Student: What surface of the target, a DMP19 family protein from Apibacter, does this 70-residue minibinder cover?

Target: MESIIDRYYNLSVQGSKEDWFSGEISIKWYEYIFELSLKLRITYLVTILHNQVFNGGFDQYFINGYGQFSLLTIRALLDIEAYEKAFIVQKAYDSVNEDKLDDQFFRNKLLKKQIKGLFDDDKLIDELDLLSDEYYETENKVKILDLLTKYLKK

Starting binder: MSEAERAFYRVRNAYQNSPPKETAEDIVRQLNSTEAELEALAEASGSRSAAELFRFFQRAKRRRLRRLFR

Here is the predicted structure of the unmutated complex.
């Protein structure tokens, strides 16, 4: 039996192209996700945040290019009422976007692997690990996939 | 792009998007199996991008193991 999350996630990725995230990451990946209908977009963003952070923490999330979706993901978390998690993602984004670039420029710098402390050394790792631990603690209170399921059933 | 390089990205992306494992044993098993597969594919591909992403995987693996075992 396919869960409602699995159904929406599979729909959200139907139009994606492997070339967008094989090698140099294409801006077409961001554009595709941005243009998804709301339920599909929220499902994609919440699912990939959950999988990336639980598999490798926020540093993995950013290094693998999913960090380009940070601001969209914060909005998605607010939409499913995951407020504490949204706050934590905001703190992680602010740590990685230390120069306070407008998001368009931040995304470009991230995809070019030009964020200091993330690609060239491990300066940000301890801070991101602490934020990952904060994120894991929120799952003890309320599970993000339960919030997403509740949202999708509305 | 070579077939080995495409396989590298598929394995990497499958790992990144997999649901979290529930036990330490399963986490370690997955990390070790994924590492072995990515290493072989990065070598077979000769791709600088794949080699760099493999190095980042190894860094993330070390951090996750540290967290798992305190």
């Amino acid at each position: 039996m396919e869960s409602i999350i699995d159904r929406y996630y599979n729909l959200s990725v139907q139009g994606s192209k492997e070339d967008w995230f094989s090698g140099e990451i294409s801006i077409k990946w961001y554009e595709y996700i941005f243009e998804l209908s709301l339920k599909l977009r929220i499902t994609y963003l919440v699912t990939i945040l959950h999988n990336q952070v639980f598999n490798g923490g926020f540093d993995q999330y950013f290094i693998n290019g999913y960090g380009q979706f940070s601001l969209l993901t914060i909005r998605a978390l607010l939409d499913i009422e995951a407020y504490e998690k949204a706050f934590i993602v905001q703190k992680a984004y602010d740590s990685v976007n230390e120069d306070k670039l407008d998001d368009q420029f931040f995304r470009n710098k991230l995809l070019k692997k030009q964020i200091k402390g993330l690609f060239d050394d491990d300066k940000l790792i301890d801070e991101l690990d602490l934020l990952s631990d904060e994120y894991y603690e929120t799952e003890n209170k309320v599970k993000i996939l339960d919030l997403l399921t509740k949202y999708l059933k509305k | 792009m070579s077939e080995a390089e495409r396989a590298f990205y598929r394995v990497r992306n499958a790992y990144q998007n997999s649901p979290p494992k529930e036990t330490a044993e399963d986490i370690v098993r997955q990390l070790n199996s994924t590492e072995a597969e990515l290493e072989a594919l990065a070598e077979a591909s000769g791709s600088r991008s794949a080699a760099e992403l493999f190095r980042f995987f190894q860094r993330a693996k070390r951090r996750r193991l540290r967290r798992l075992f305190r």

Tutor: A mostly helical one. It includes the target's E18 to G23, a largely polar stretch from H50 to Y66, and an aspartate-rich region running from D122 toward Y136. The binder meets it with helix 1, the following loop and helix 3. Every structure and effect we discuss is computed, and none has been confirmed by experiment.

Student: What does R64→Y do? The binder's R64, in helix 3, rests against the target's N55 and hydrogen-bonds to the backbone of F54 and N55.

Tutor: Predicted binding is much weaker, and the binder has no reliable placement. Arginine can offer several hydrogen bonds to backbone carbonyls from the end of a flexible chain, which a rigid tyrosine probably cannot imitate.

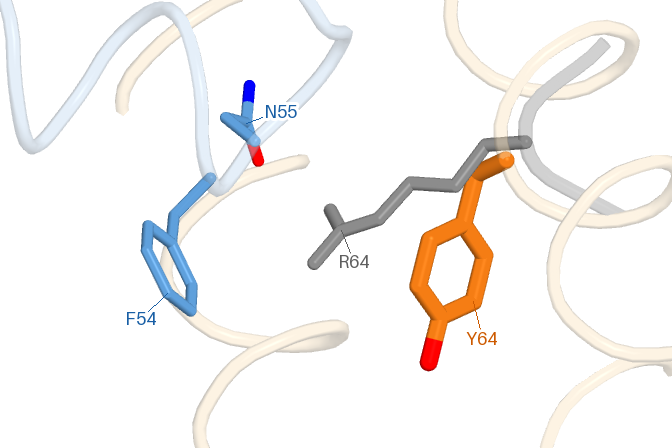
The binder's R64→Y beside the target's F54 and N55, with the old side chain gray, the new one orange and target residues blue. The close-ups each come from a single predicted structure, whose polar contacts are dashed; the description keeps to bonds found in a majority of the models.

Student: And E52→D? The binder's E52, also in helix 3, leans on the target's K113.

Tutor: The swap is predicted to be tolerated, with no real change, so the start remains the running best. The shorter aspartate makes no lasting contact, and the binder's R59 stops lying against the target's D122. Neither contact seems to contribute much.

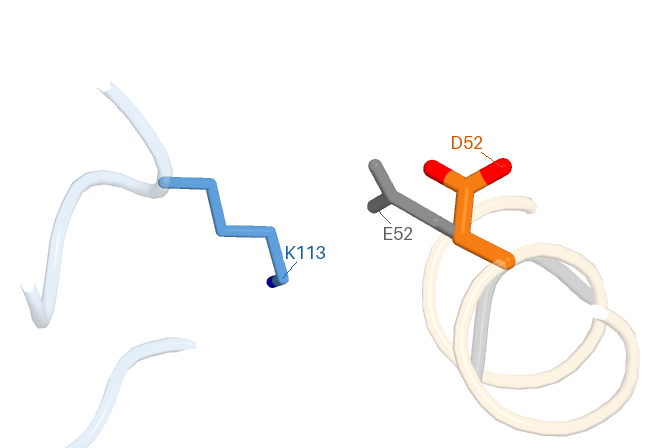
E52→D near the target's K113.

Student: Suppose A60→L comes with R64→L. The binder's A60, in helix 3, only grazes the target's Q60, while R64 holds the backbone of F54 and N55.

Tutor: That pair is predicted to be severely damaging, and no dependable complex emerges. Leucine's side chain cannot hydrogen-bond, so losing R64 may be enough, though crowding at position 60 could contribute.

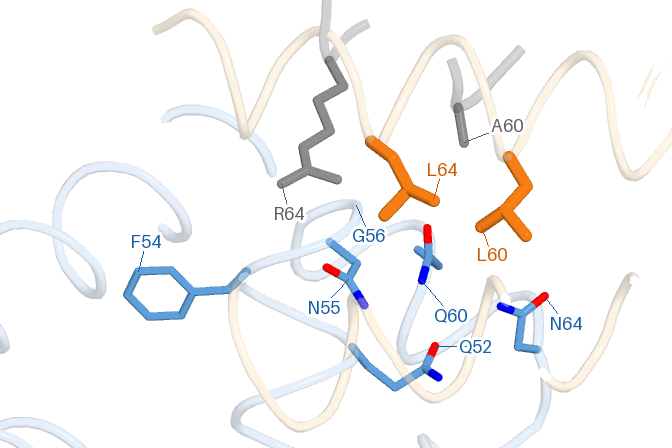
R64→L and A60→L overlaid on the earlier pose, near the target's F54, N55 and Q60.

Student: What about R6→W in helix 1, where the arginine just brushes the target's D19?

Tutor: Predicted binding is stronger, and this design becomes the running best. W6 lies against the target's E18 and D19. Even acidic residues have carbon atoms that a broad ring can cover, which probably helps here. Elsewhere, the binder's Q16 gains a hydrogen bond to the target's Y66, and its R63 trades a salt bridge with D59 for one with D126.

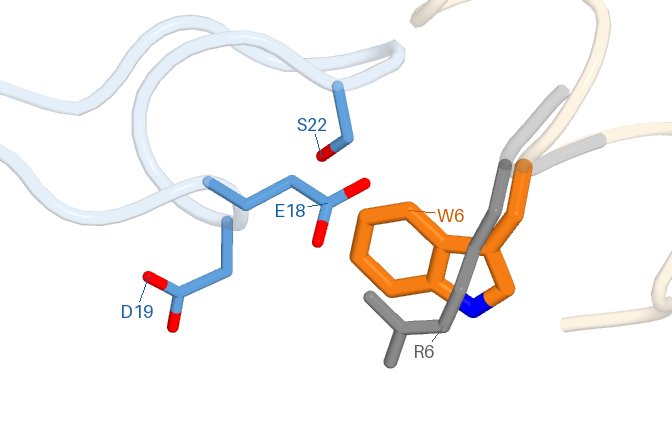
R6→W beside the target's E18, D19 and S22.

Student: With W6 in place, how does R70→P fare? That residue ends the binder and forms a salt bridge with the target's D133.

Tutor: It is predicted to be tolerated, leaving things about level, and the running best keeps R70. Proline has no steady contact with the target. A salt bridge on a presumably mobile chain end may be worth little.

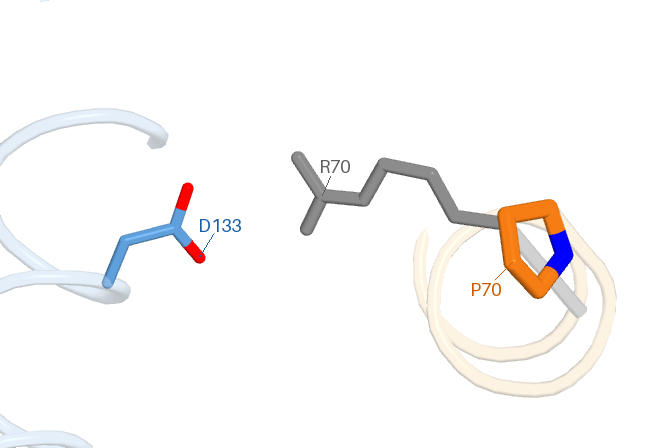
R70→P near the target's D133.

Student: Take Y15→L with R64→K. The binder's Y15, in helix 1, sits against the target's N55 and makes backbone hydrogen bonds with it, and R64 grips the same spot.

Tutor: Predicted binding is far weaker, with no trustworthy pose to inspect. Lysine keeps the charge but lacks arginine's flat, branched hydrogen-bonding group, and leucine removes an aromatic ring. Both swaps affect the contact with N55, so their shares cannot be separated.

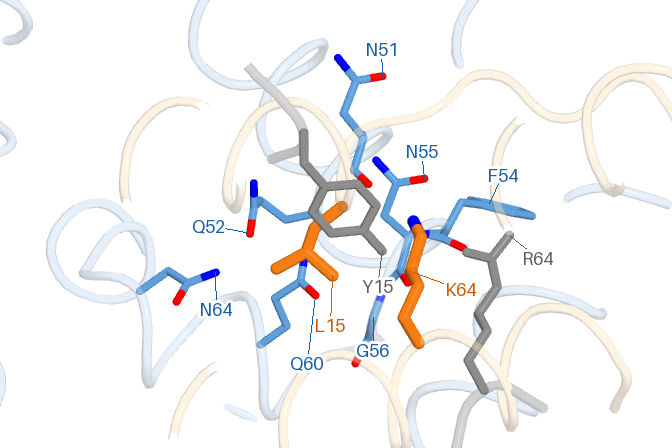
Y15→L and R64→K overlaid on the earlier pose, around the target's F54 and N55.

Student: What happens with W6→S, given that the tryptophan covers the target's E18 and D19?

Tutor: The running best stands, because predicted binding is weaker. Serine hardly reaches E18, and the binder's R63 returns from D126 to D59. With the arginine result, this suggests that position 6 benefits from a broad surface laid against the target.

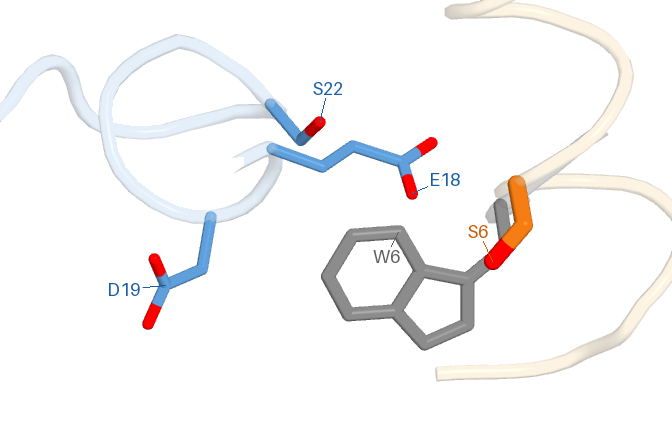
W6→S beside the target's E18, D19 and S22.

Student: How about P20→A together with R64→I? The binder's P20, in the loop after helix 1, nestles against the target's H50, N51 and F54, and R64 bonds to the backbone of F54 and N55.

Tutor: Together they are predicted to be highly damaging, and the binder's position becomes uncertain. Isoleucine cannot supply arginine's hydrogen bonds, which fits the other swaps at 64. This design cannot tell us what alanine does alone.

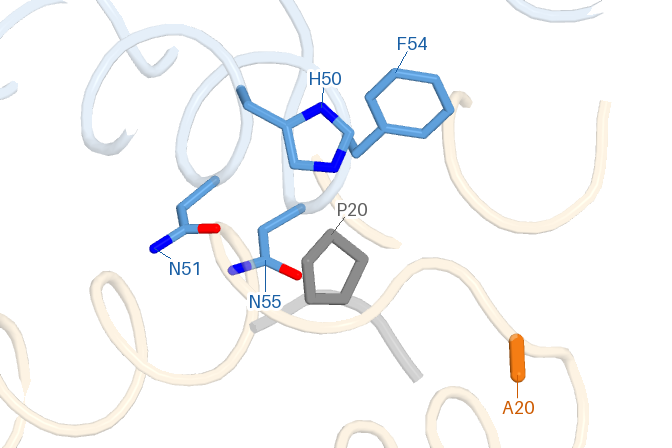
P20→A overlaid on the earlier pose, by the target's H50, N51, F54 and N55.

Student: What does Q16→K bring? The binder's Q16, in helix 1, touches the target's Q52, N64 and Y66, hydrogen-bonding to N64 and Y66 and, through backbone, to Q52.

Tutor: Weaker predicted binding, so it is set aside. K16 keeps the Q52 bond, still touches N64 and Y66, and bonds to N64's backbone, but loses the bond to Y66. The binder's Y15 and N17 also lose backbone bonds to N55 and N51, although helix 3 gains some contacts. A charge among these neutral residues may unsettle the end of helix 1.

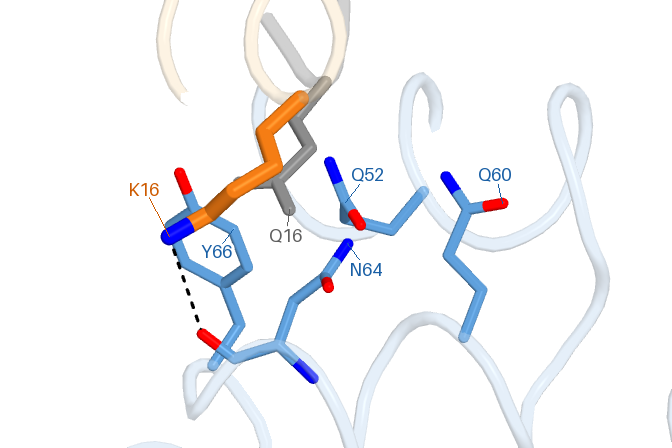
Q16→K among the target's Q52, Q60, N64 and Y66.

Student: And R70→W, replacing the arginine paired with the target's D133?

Tutor: This swap is predicted to be damaging, and R70 stays. Tryptophan finds no stable contact. Proline gave up the same salt bridge with no apparent cost, so the contacts do not explain the difference.

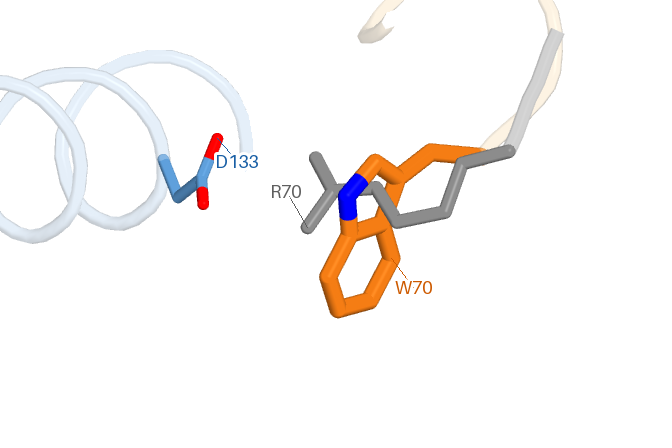
R70→W near the target's D133.

Student: What of R63→V in helix 3? The binder's R63 lies along the target's I125 and D129 and forms salt bridges with D126 and D129.

Tutor: Predicted binding is weaker here, and the swap is dropped. Valine retains only the contact with I125. Short and uncharged, it has nothing to offer the aspartates, so this patch probably wants a long, positive side chain.

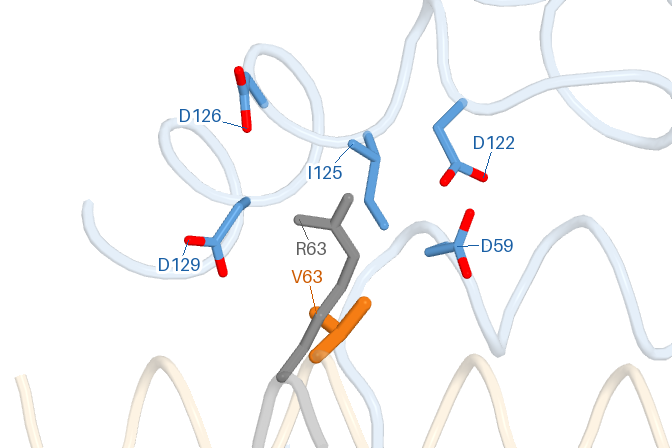
R63→V facing the target's I125, D126 and D129.

Student: Consider Y9→N with P19→A. The binder's Y9, in helix 1, covers the target's S22 and G23 and hydrogen-bonds to G23's backbone. P19, in the loop, scarcely meets N51.

Tutor: The combination is predicted to be very damaging and yields no convincing arrangement of the chains. Losing the tyrosine ring is a plausible cause, but the proline may help shape the loop, and neither swap appears alone.

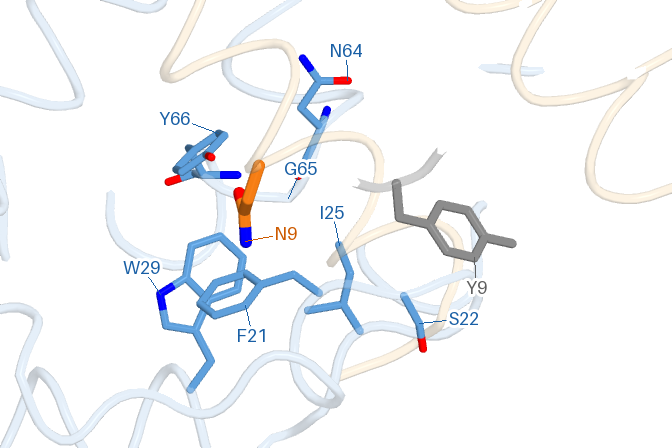
Y9→N overlaid on the earlier pose, near the target's F21, S22 and Y66.

Student: How does Q16→F do, replacing the glutamine that bonds to the target's Q52, N64 and Y66?

Tutor: Predicted binding is much stronger, making this the running best. F16 settles against the target's N55, G56 and Q60, with a backbone hydrogen bond to N55. Glycine has no side chain, so G56 probably leaves room for a flat ring to lie close. The binder's N17 gains contacts with I48 and Q52, and its A60 meets Q60. These changes apparently outweigh losing glutamine's bonds and contacts elsewhere with G23, L118 and F119.

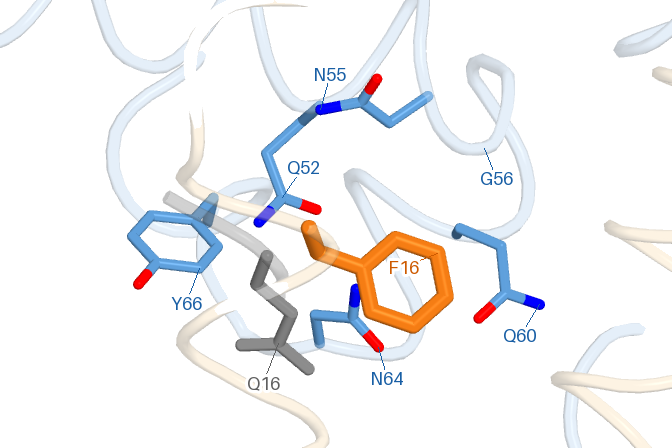
Q16→F among the target's Q52, N55, G56, Q60, N64 and Y66.

Student: What if W6→Y accompanies F16→H? W6 now covers the target's E18, D19 and S22, and F16 covers N55, G56 and Q60.

Tutor: Predicted binding is far weaker, so W6 and F16 remain. Y6 only skims its three neighbours. H16 touches Q60 but leaves N55 and G56, bonding to Q52 and N64 much as glutamine did, and the binder's N17 loses its bond to Q52. Either swap could be responsible, but simply keeping both positions aromatic seems insufficient.

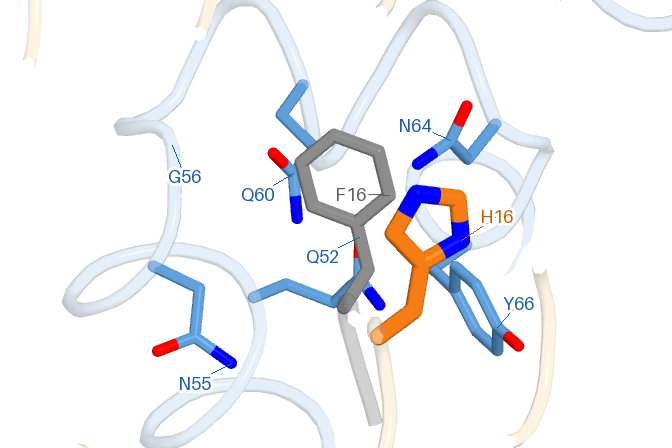
F16→H among the target's Q52, N55, G56, Q60 and N64.

Student: What comes of R12→Y with R63→K? The binder's R12, in helix 1, hydrogen-bonds to the target's N64. R63 now bonds to G56's backbone, forms salt bridges with D59 and D129, and rests on D129.

Tutor: The pair is predicted to be advantageous and carries forward as the running best. Y12 keeps a bond to N64, lies against it, and adds a hydrogen bond to Q60. K63 reproduces arginine's contacts. The added contacts make tyrosine a tempting explanation, but neither swap is isolated, so the gain belongs to the pair.

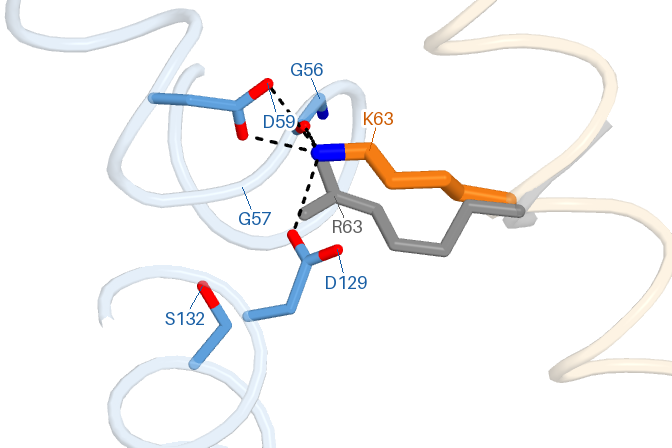
R63→K beside the target's G56, D59 and D129.

Student: And P20→Q, where the binder's proline rests on the target's H50, N51 and F54?

Tutor: Predicted binding is essentially unchanged, and the running best keeps P20. Q20 stays against F54 and hydrogen-bonds to N55, perhaps offsetting the lost contacts with H50 and N51 and the one between the binder's A60 and the target's Q60. Proline does not seem essential here.

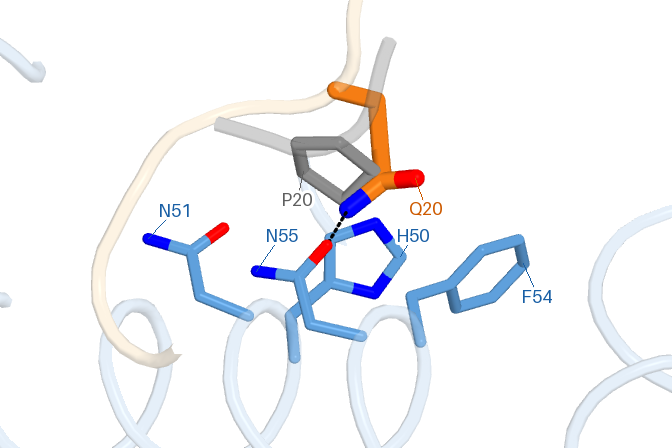
P20→Q by the target's H50, N51, F54 and N55.

Student: Which design is best overall?

Tutor: The one carrying R6→W, Q16→F, R12→Y and R63→K. Its predicted binding is far stronger than the start's, and its interface is modelled with confidence.

Final binder: MSEAEWAFYRVYNAYFNSPPKETAEDIVRQLNSTEAELEALAEASGSRSAAELFRFFQRAKRKRLRRLFR

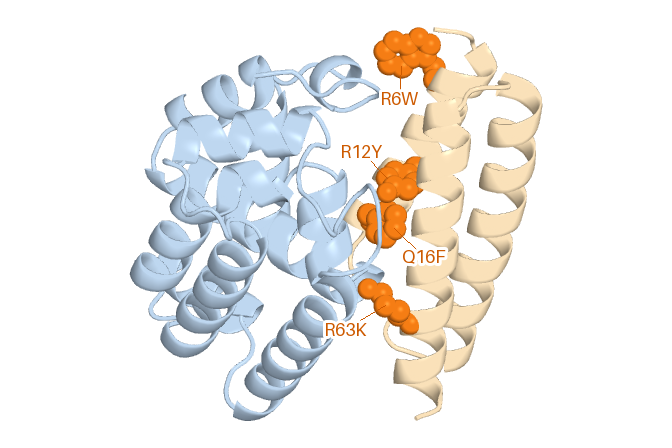
The final complex, with the target pale blue, the binder pale orange and the side chains that differ from the start as orange spheres.

Student: So what does this target want from a binder?

Tutor: The predictions favor large rings along binder helix 1, even against polar surface: above all phenylalanine at 16 over the target's N55, G56 and Q60, and also tryptophan at 6 over E18, D19 and S22. Tyrosines at 9, 12 and 15 accompany them, though each is changed only in a paired swap.

In helix 3, they favor lysine or arginine at 63, facing the target's aspartates, and keeping arginine at 64. Every design that replaces R64 loses its pose, although only the tyrosine swap isolates that effect and R64 is not among the final design's modelled contacts.

Binder positions 20 and 52 look more forgiving, and 70 accepts proline. The predictions argue against serine at 6, lysine at 16, valine at 63 and tryptophan at 70, and against assuming that a similar side chain will make the same contacts.